A tryptophan in a surface loop is the landmark of this site on the ferredoxin subunit of a bifunctional 3-phenylpropionate/cinnamic acid dioxygenase from Chthonomonadetes. The binder is a nanobody, numbered sequentially along its chain. All structures are models, and every effect on binding is predicted from them, not measured.

Target sequence: MRKRYHEVARVGDVPPGTGIPIALPGDPECVLYCTEAGEHFASTALCPHQNERLDRGRLEGCEVVCRRHHLRFDLRTGDCTNAGGYWLRTLDVKVEGGSILVGVWEDD

Starting nanobody: QVQLQESGGGLVQAGGSLRLSCAASGRTFSLYAIGWFRQAPGKEREFVATVNWNGGSTVYADFVKGRFTLSRDNAKNMVYLQMNSLKPEDTAVYYCGATGQLGSYGKAENYDYWGQGTQVTVSS

Predicted complex (target, then binder):
Amino acid sequence: MRKRYHEVARVGDVPPGTGIPIALPGDPECVLYCTEAGEHFASTALCPHQNERLDRGRLEGCEVVCRRHHLRFDLRTGDCTNAGGYWLRTLDVKVEGGSILVGVWEDD
Amino acid sequence: QVQLQESGGGLVQAGGSLRLSCAASGRTFSLYAIGWFRQAPGKEREFVATVNWNGGSTVYADFVKGRFTLSRDNAKNMVYLQMNSLKPEDTAVYYCGATGQLGSYGKAENYDYWGQGTQVTVSS
């Protein structure tokens, strides 16, 4: 496999402290986050507990909080920080120039 | 869909080590968490360890804590279970499984794809 980066937004498109829905090849429902500190993260869109949408949740530091049962996920690792047995799949994000790029693993 | 194949099992004396491998083929491996489960005769499949899609986080069953180390290499489509300080009670068929469902990853029922298993036998 090799990682390929896709432009999903421009710097400034994601208000700090929020997430917006994005789509990627093979991952049609994802979220691009911008923290209050200006860092960008990406994850799949559905909370693994009961499929609540995470773009509708709360962003607190580098954690997204699902609005339904308040599970918290560290966007750096995908770990659920307030319950066992859950992970949120994250995707690699980089900013180059004014582009926000998300990495997708693809078969060679 | 993904196809999984375990290797590295065998006979070892108590206190010894083995390294199990789980090789993946098919669709993109990095979409899946990979778990190891084991099954002794007459028992249900038992959670051993799981690693998230990118190798950044691992979870271990309490009975293997400190003895087993799980890692993955997405570029090579491989997962490795290093088993140290083996005990006779570790004797089982070891299975790797893949799940795209990242909740309840300690439950075998949430894994969609399985390897054929590799036998580990630990003698006294």
């Amino acid at each position: 496999m090799r990682k390929r980066y896709h432009e999903v937004a421009r710097v400034g498109d994601v208000p700090p402290g929020t997430g917006i829905p994005i789509a990627l090849p093979g991952d049609p429902e994802c979220v691009l986050y911008c923290t209050e500190a200006g860092e960008h993260f990406a994850s799949t869109a559905l909370c693994p507990h009961q499929n609540e949408r995470l773009d509708r949740g709360r962003l607190e530091g580098c954690e997204v909080v699902c609005r339904r049962h308040h599970l918290r996920f560290d966007l750096r690792t995908g770990d659920c920080t307030n319950a066992g047995g859950y992970w949120l799949r994250t995707l690699d994000v980089k900013v180059e120039g004014g582009s926000i790029l998300v990495g997708v693993w693809e078969d060679d | 869909q993904v196809q999984l194949q375990e290797s590295g099992g065998g006979l070892v004396q108590a206190g010894g080590s083995l390294r199990l491998s789980c090789a993946a083929s098919g669709r993109t491996f990095s979409l899946y968490a990979i778990g190891w489960f084991r099954q002794a005769p007459g028992k249900e499949r038992e959670f051993v360890a799981t690693v998230n899609w990118n190798g950044g986080s691992t979870v271990y069953a309490d009975f293997v804590k400190g003895r087993f180390t799980l890692s993955r290499d997405n570029a090579k489509n491989m997962v490795y279970l290093q088993m140290n300080s083996l005990k006779p009670e570790d004797t089982a068929v070891y299975y790797c499984g893949a799940t795209g469902q990242l909740g309840s990853y300690g439950k075998a029922e949430n894994y969609d794809y399985w390897g054929q298993g590799t036998q580990v036998t630990v003698s006294s």

All three CDRs initially meet that tryptophan, the target's Trp87. Each variant is compared with the template, the best design so far.

## Variant 1

Predicted engagement of the target intensifies with S30D+L31R+A33V. In CDR1, Asp30 keeps serine's packing on the target's Met1 and Trp105 and adds a salt bridge to its Arg89. Arg31 forms a salt bridge with the target's Asp27, which leucine only grazed, though it also lies against the like-charged Arg89. Val33 packs on Trp87 as alanine did. The binder's Leu102 trades its backbone hydrogen bond with Trp87 for packing on the target's Pro48. Charge pairing plausibly helps, but no mutation is isolated. This becomes the template.

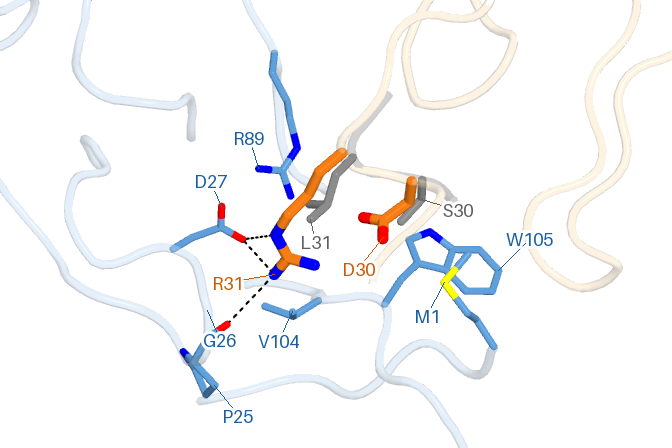
L31R and S30D near the target's Asp27, Arg89 and Trp105, with old side chains gray, new ones orange and target residues blue. The close-ups each come from a single predicted structure, whose polar contacts are dashed; only those that persist from model to model count as bonds in the text.

## Variant 2

My guess from the models is that L102G greatly weakens binding. Leu102 in CDR3 rests on the target's Pro48 and Asn51, and the glycine variant has no reliable pose. Lost packing or a looser loop may be responsible in this template.

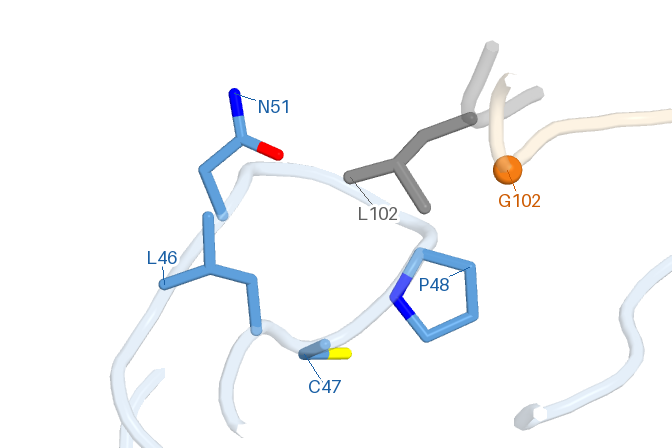
L102G overlaid on the earlier pose, beside the target's Pro48 and Asn51.

## Variant 3

Versus the template, D30G+V51L+L102I is predicted to bind worse. It removes Asp30's salt bridge, enlarges a CDR2 residue that hardly reaches Trp87, and reshapes the side chain lying on Pro48. The pose is uncertain, so the cause stays open.

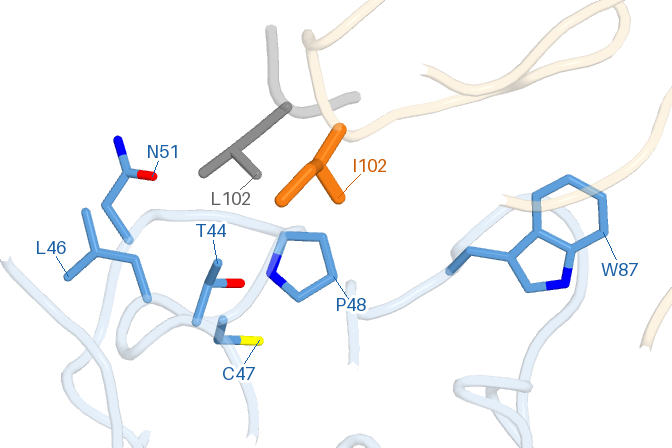
L102I near the target's Pro48, Asn51 and Trp87.

## Variant 4

Introducing I34M+L102G+G103R greatly raises predicted affinity. Gly102 gives up leucine's packing but restores the backbone hydrogen bond with Trp87. Arg103, replacing a glycine with little contact, packs on the target's Tyr86 and hydrogen-bonds to its His49 backbone. The binder's Ser104 gains a backbone bond with the target's Gly85, while position 34 in CDR1 has no steady contact before or after.

Since L102G alone fared badly, its effect evidently depends on its companions. Arg103 may supply a replacement anchor, though Met34 could contribute indirectly. All three are carried forward.

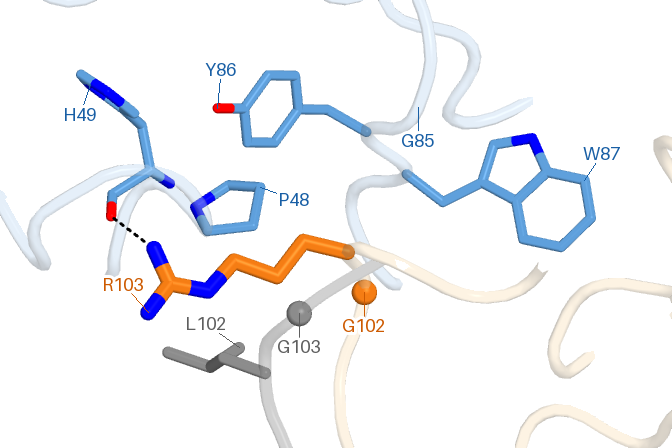
L102G and G103R by the target's His49, Tyr86 and Trp87, with the old binder laid onto the new pose.

## Variant 5

Modelled engagement wanes sharply with F29W+T58R+G102Y. The binder's Phe29 and Thr58 make only glancing contacts, while Gly102 bonds to the Trp87 backbone. Three larger side chains may crowd the loops, but no dependable pose emerges to show it.

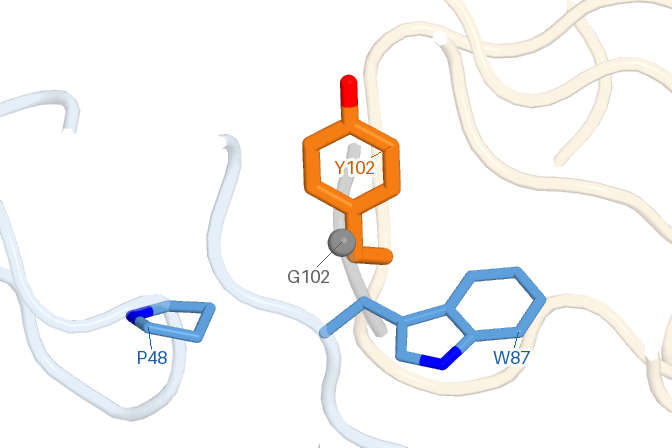
G102Y overlaid on the earlier pose, near the target's Pro48 and Trp87.

## Variant 6

I expect V51L+W53V+S57F to weaken binding greatly. In the template's CDR2, Trp53 covers the target's Trp87, Leu88 and Arg89, and Ser57 hydrogen-bonds to its Asp79 and Trp87. Valine offers much less surface, and phenylalanine lacks the hydroxyl. Either could matter, as could Leu51, but the variant cannot be placed with confidence.

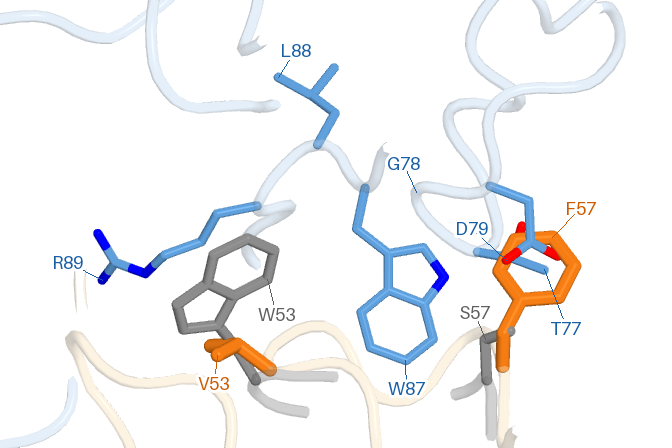
S57F and W53V overlaid on the earlier pose, near the target's Asp79, Trp87 and Arg89.

## Variant 7

Against the template, S57K binds worse in the models. Lysine packs on Asp79 and Trp87 but makes neither of serine's hydrogen bonds. Two more disappear, from the binder's Thr28 to the target's Asp107 and from the binder's Asn54 to the target's Thr90. A short hydroxyl seems to suit this spot better than a long cation, despite the nearby acid.

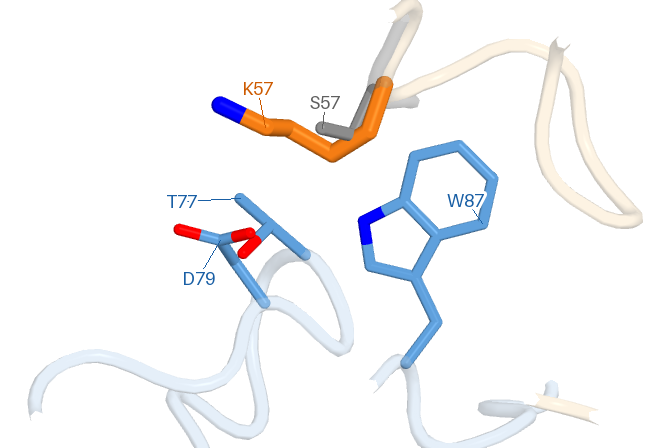
S57K beside the target's Asp79 and Trp87.

## Variant 8

Introducing G102F greatly lowers predicted affinity. Phenylalanine keeps the backbone bond with Trp87 and adds packing on Trp87 and Arg89. These contacts do not explain the loss, although a rigid ring may be awkward to accommodate here.

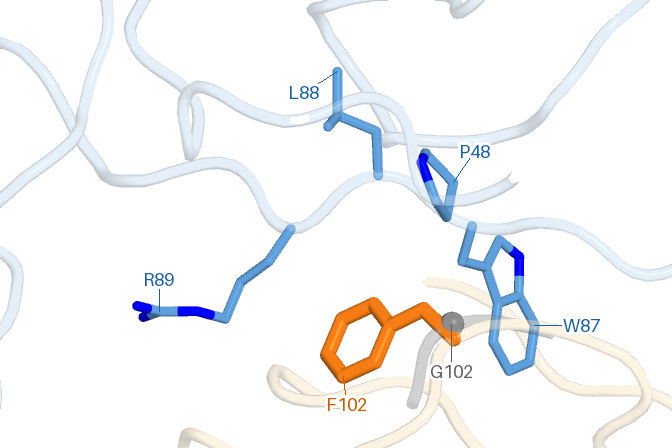
G102F near the target's Trp87 and Arg89.

## Variant 9

Computed engagement falls steeply with R27W+S57R+Y105M. Arg57 gains a salt bridge to Asp79 but loses serine's hydrogen bonds and its packing on Trp87. In CDR3, Met105 keeps tyrosine's contact with Trp87 but not those with Gly85 and Tyr86. The binder's Trp27 has no steady contact where arginine brushed Asp107. Neither the salt bridge nor Trp53's added contacts with Thr90 appear to offset the combined losses.

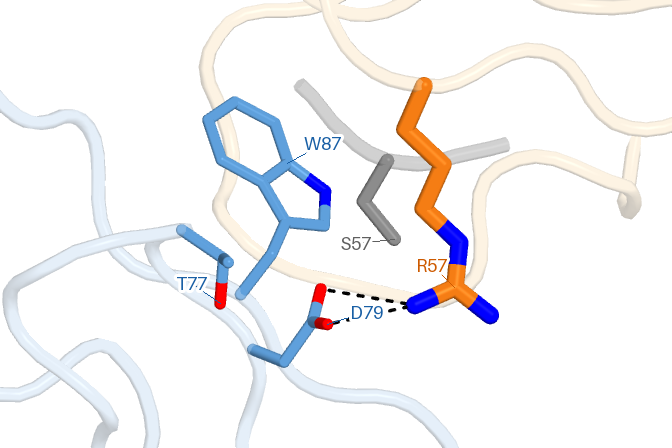
S57R beside the target's Asp79 and Trp87.

## Variant 10

R103W probably weakens binding, going by the models. Tryptophan loses arginine's bond to His49 and its packing on Tyr86, merely skimming Gly85 and Trp87. The binder's Tyr105 also lifts off the target. A slender side chain with a hydrogen-bonding tip seems the better fit at 103.

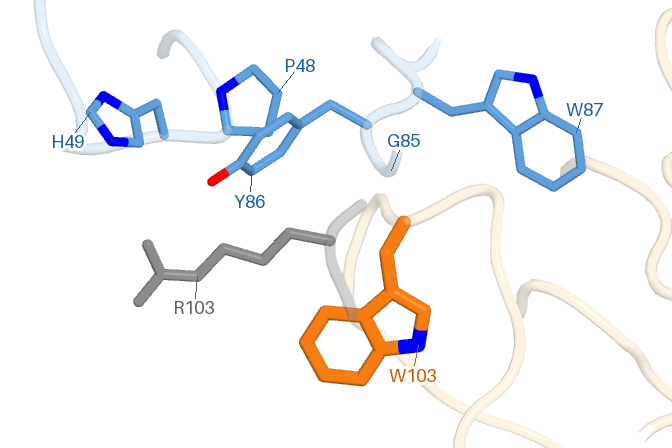
R103W near the target's His49, Tyr86 and Trp87.

## Variant 11

Versus the template, G26Y+R27Q+R103Q is expected to bind far worse. Gln103 still packs on Tyr86 but lacks the His49 bond, perhaps because it is shorter. In CDR1, Tyr26 finds no steady partner and Gln27 packs on Asp107, while Thr28 loses its bond to that residue. Either loop could account for the drop.

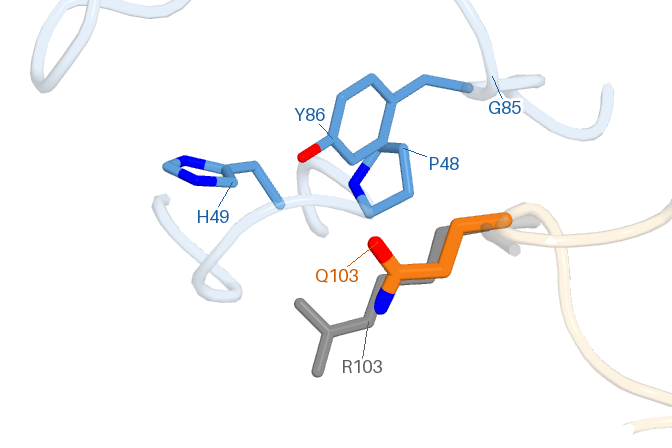
R103Q near the target's His49 and Tyr86.

## Variant 12

Introducing S57N sharply lowers modelled affinity. Asparagine still packs on Trp87, but exchanges serine's two hydrogen bonds for one to the target's Thr77 backbone, and Asn54 loses its bond to Thr90. Polarity alone appears insufficient, suggesting that serine's exact reach matters.

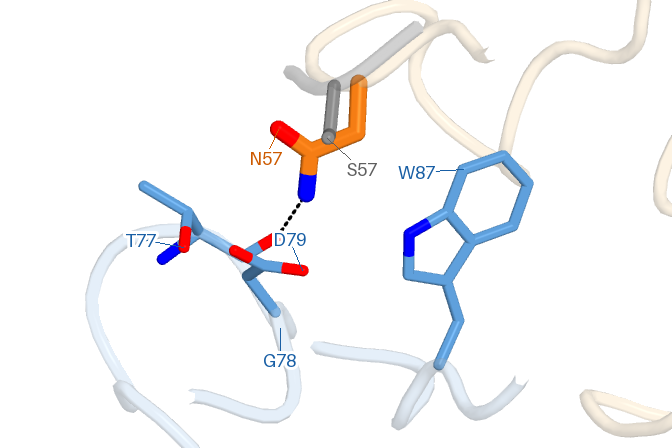
S57N among the target's Thr77, Asp79 and Trp87.

## Variant 13

Predicted engagement drops heavily with W53D+G102K+R103H. A small acid replaces the broad Trp53 ring, lysine adds bulk where glycine bonds to Trp87, and histidine shortens the side chain that reaches His49. Without a trustworthy pose, their effects cannot be separated.

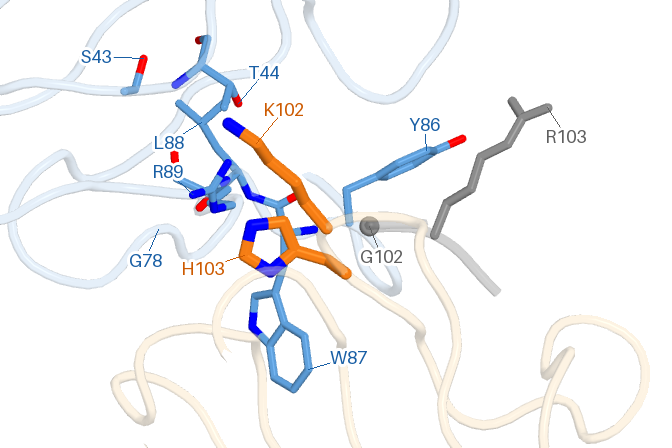
R103H and G102K overlaid on the earlier pose, near the target's Tyr86, Trp87 and Arg89.

## Variant 14

My expectation is that T28I+S57G+V59P greatly weakens binding. Thr28 has a backbone bond to Asp107, and Ser57 and Val59 both lie against Trp87. Glycine removes the hydroxyl and proline may distort the end of CDR2, but the pose is too uncertain to confirm either explanation.

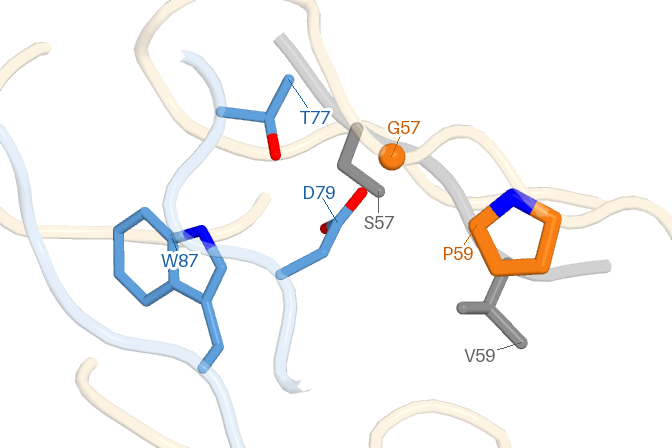
S57G and V59P near the target's Asp79 and Trp87.

## Variant 15

Compared with the template, G102R is predicted to bind better. Glycine's backbone bond with Trp87 gives way to packing on Pro48 and hydrogen bonds to the target's Leu46 backbone and Asn51. Arginine's long stem and several hydrogen-bond donors seem well matched to this loop. The framework's Asn74 and Asn77 also gain bonds to the target's Met1, while Tyr105 loses contact with Tyr86. Arg102 joins the template.

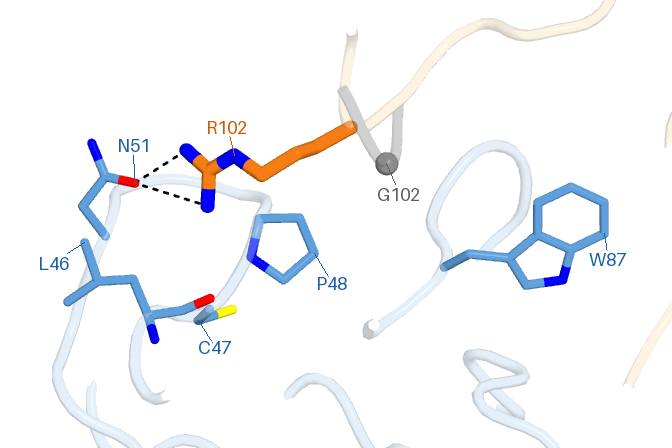
G102R beside the target's Leu46, Pro48 and Asn51.

## Variant 16

Introducing D30E+V33L+R102K greatly lowers computed affinity. Lys102 keeps Pro48 and regains the Trp87 backbone bond, but loses the bonds to Leu46 and Asn51. Glu30 loses Met1, and Leu33 still packs on Trp87. Ser57's bond to Trp87 also goes, as do the links from the binder's Arg27 and Thr28 to Asp107. These conservative swaps may together disturb the fit.

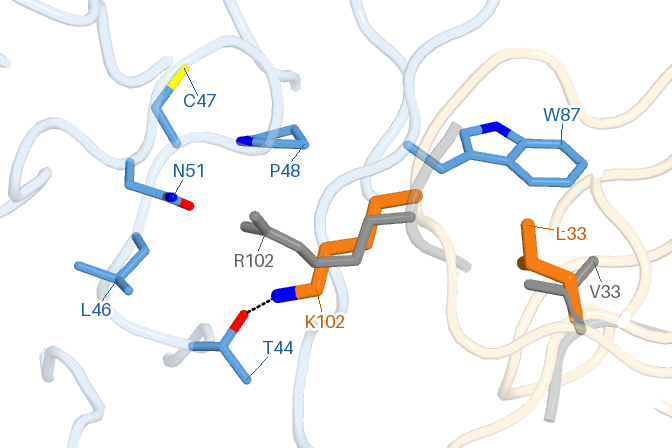
R102K and V33L near the target's Pro48, Asn51 and Trp87.

## Variant 17

Modelled engagement wanes markedly with R102L. Leucine packs on Trp87 in place of all three of arginine's partners, and Asn74 loses its bond to Met1. This supports the inference that, with Arg103 present, polar reach at 102 is worth more than hydrophobic bulk.

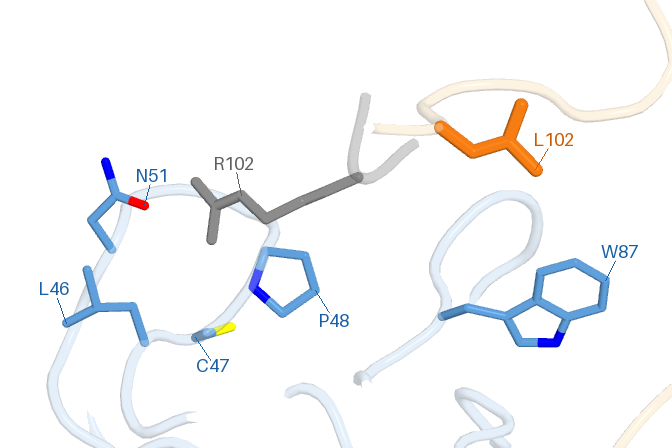
R102L near the target's Leu46, Pro48, Asn51 and Trp87.

## The resulting design

The best design is variant 15, carrying S30D+L31R+A33V+I34M+L102R+G103R. It has a confidently modelled interface and is predicted to bind far better than the starting nanobody.

Final sequence: QVQLQESGGGLVQAGGSLRLSCAASGRTFDRYVMGWFRQAPGKEREFVATVNWNGGSTVYADFVKGRFTLSRDNAKNMVYLQMNSLKPEDTAVYYCGATGQRRSYGKAENYDYWGQGTQVTVSS

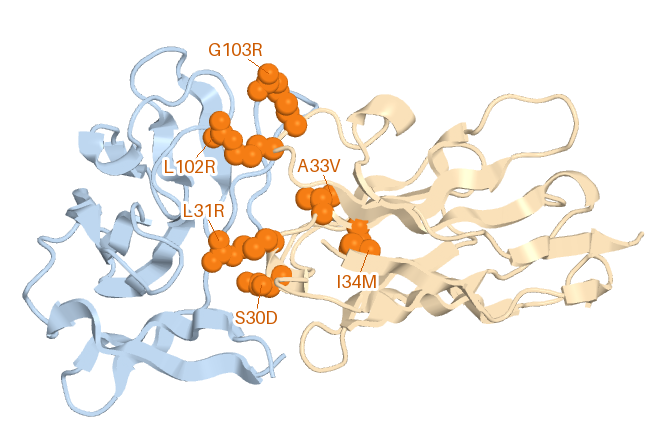
The final complex, with the target pale blue, the binder pale orange and side chains that differ from the start as orange spheres.

## What the target wants

The predictions favor a binder that surrounds the target's Trp87 using Val33, Thr50, Asn52, Trp53, Ser57, Val59 and Tyr105. Serine is preferred at 57, where its small hydroxyl links Asp79 and Trp87. The aromatics at 53 and 105 look worth keeping, though they were only changed alongside other residues.

In CDR3, the models favor arginine at 102 to reach the target's Leu46, Pro48 and Asn51, and at 103 to lie on its Tyr86. In CDR1, they favor Asp30 against the target's Met1 and Trp105, and Arg31 paired with its Asp27, although these arrived together. The bonds from Asp30 to Arg89 and from Arg103 to His49 are not evident in the final model, so neither should be treated as essential.

The predictions argue against lysine or asparagine at 57, phenylalanine or leucine at 102 beside Arg103, and tryptophan at 103. Positions 102 and 103 are best judged together, since the same mutation at 102 appears in both a large predicted loss and a large predicted gain.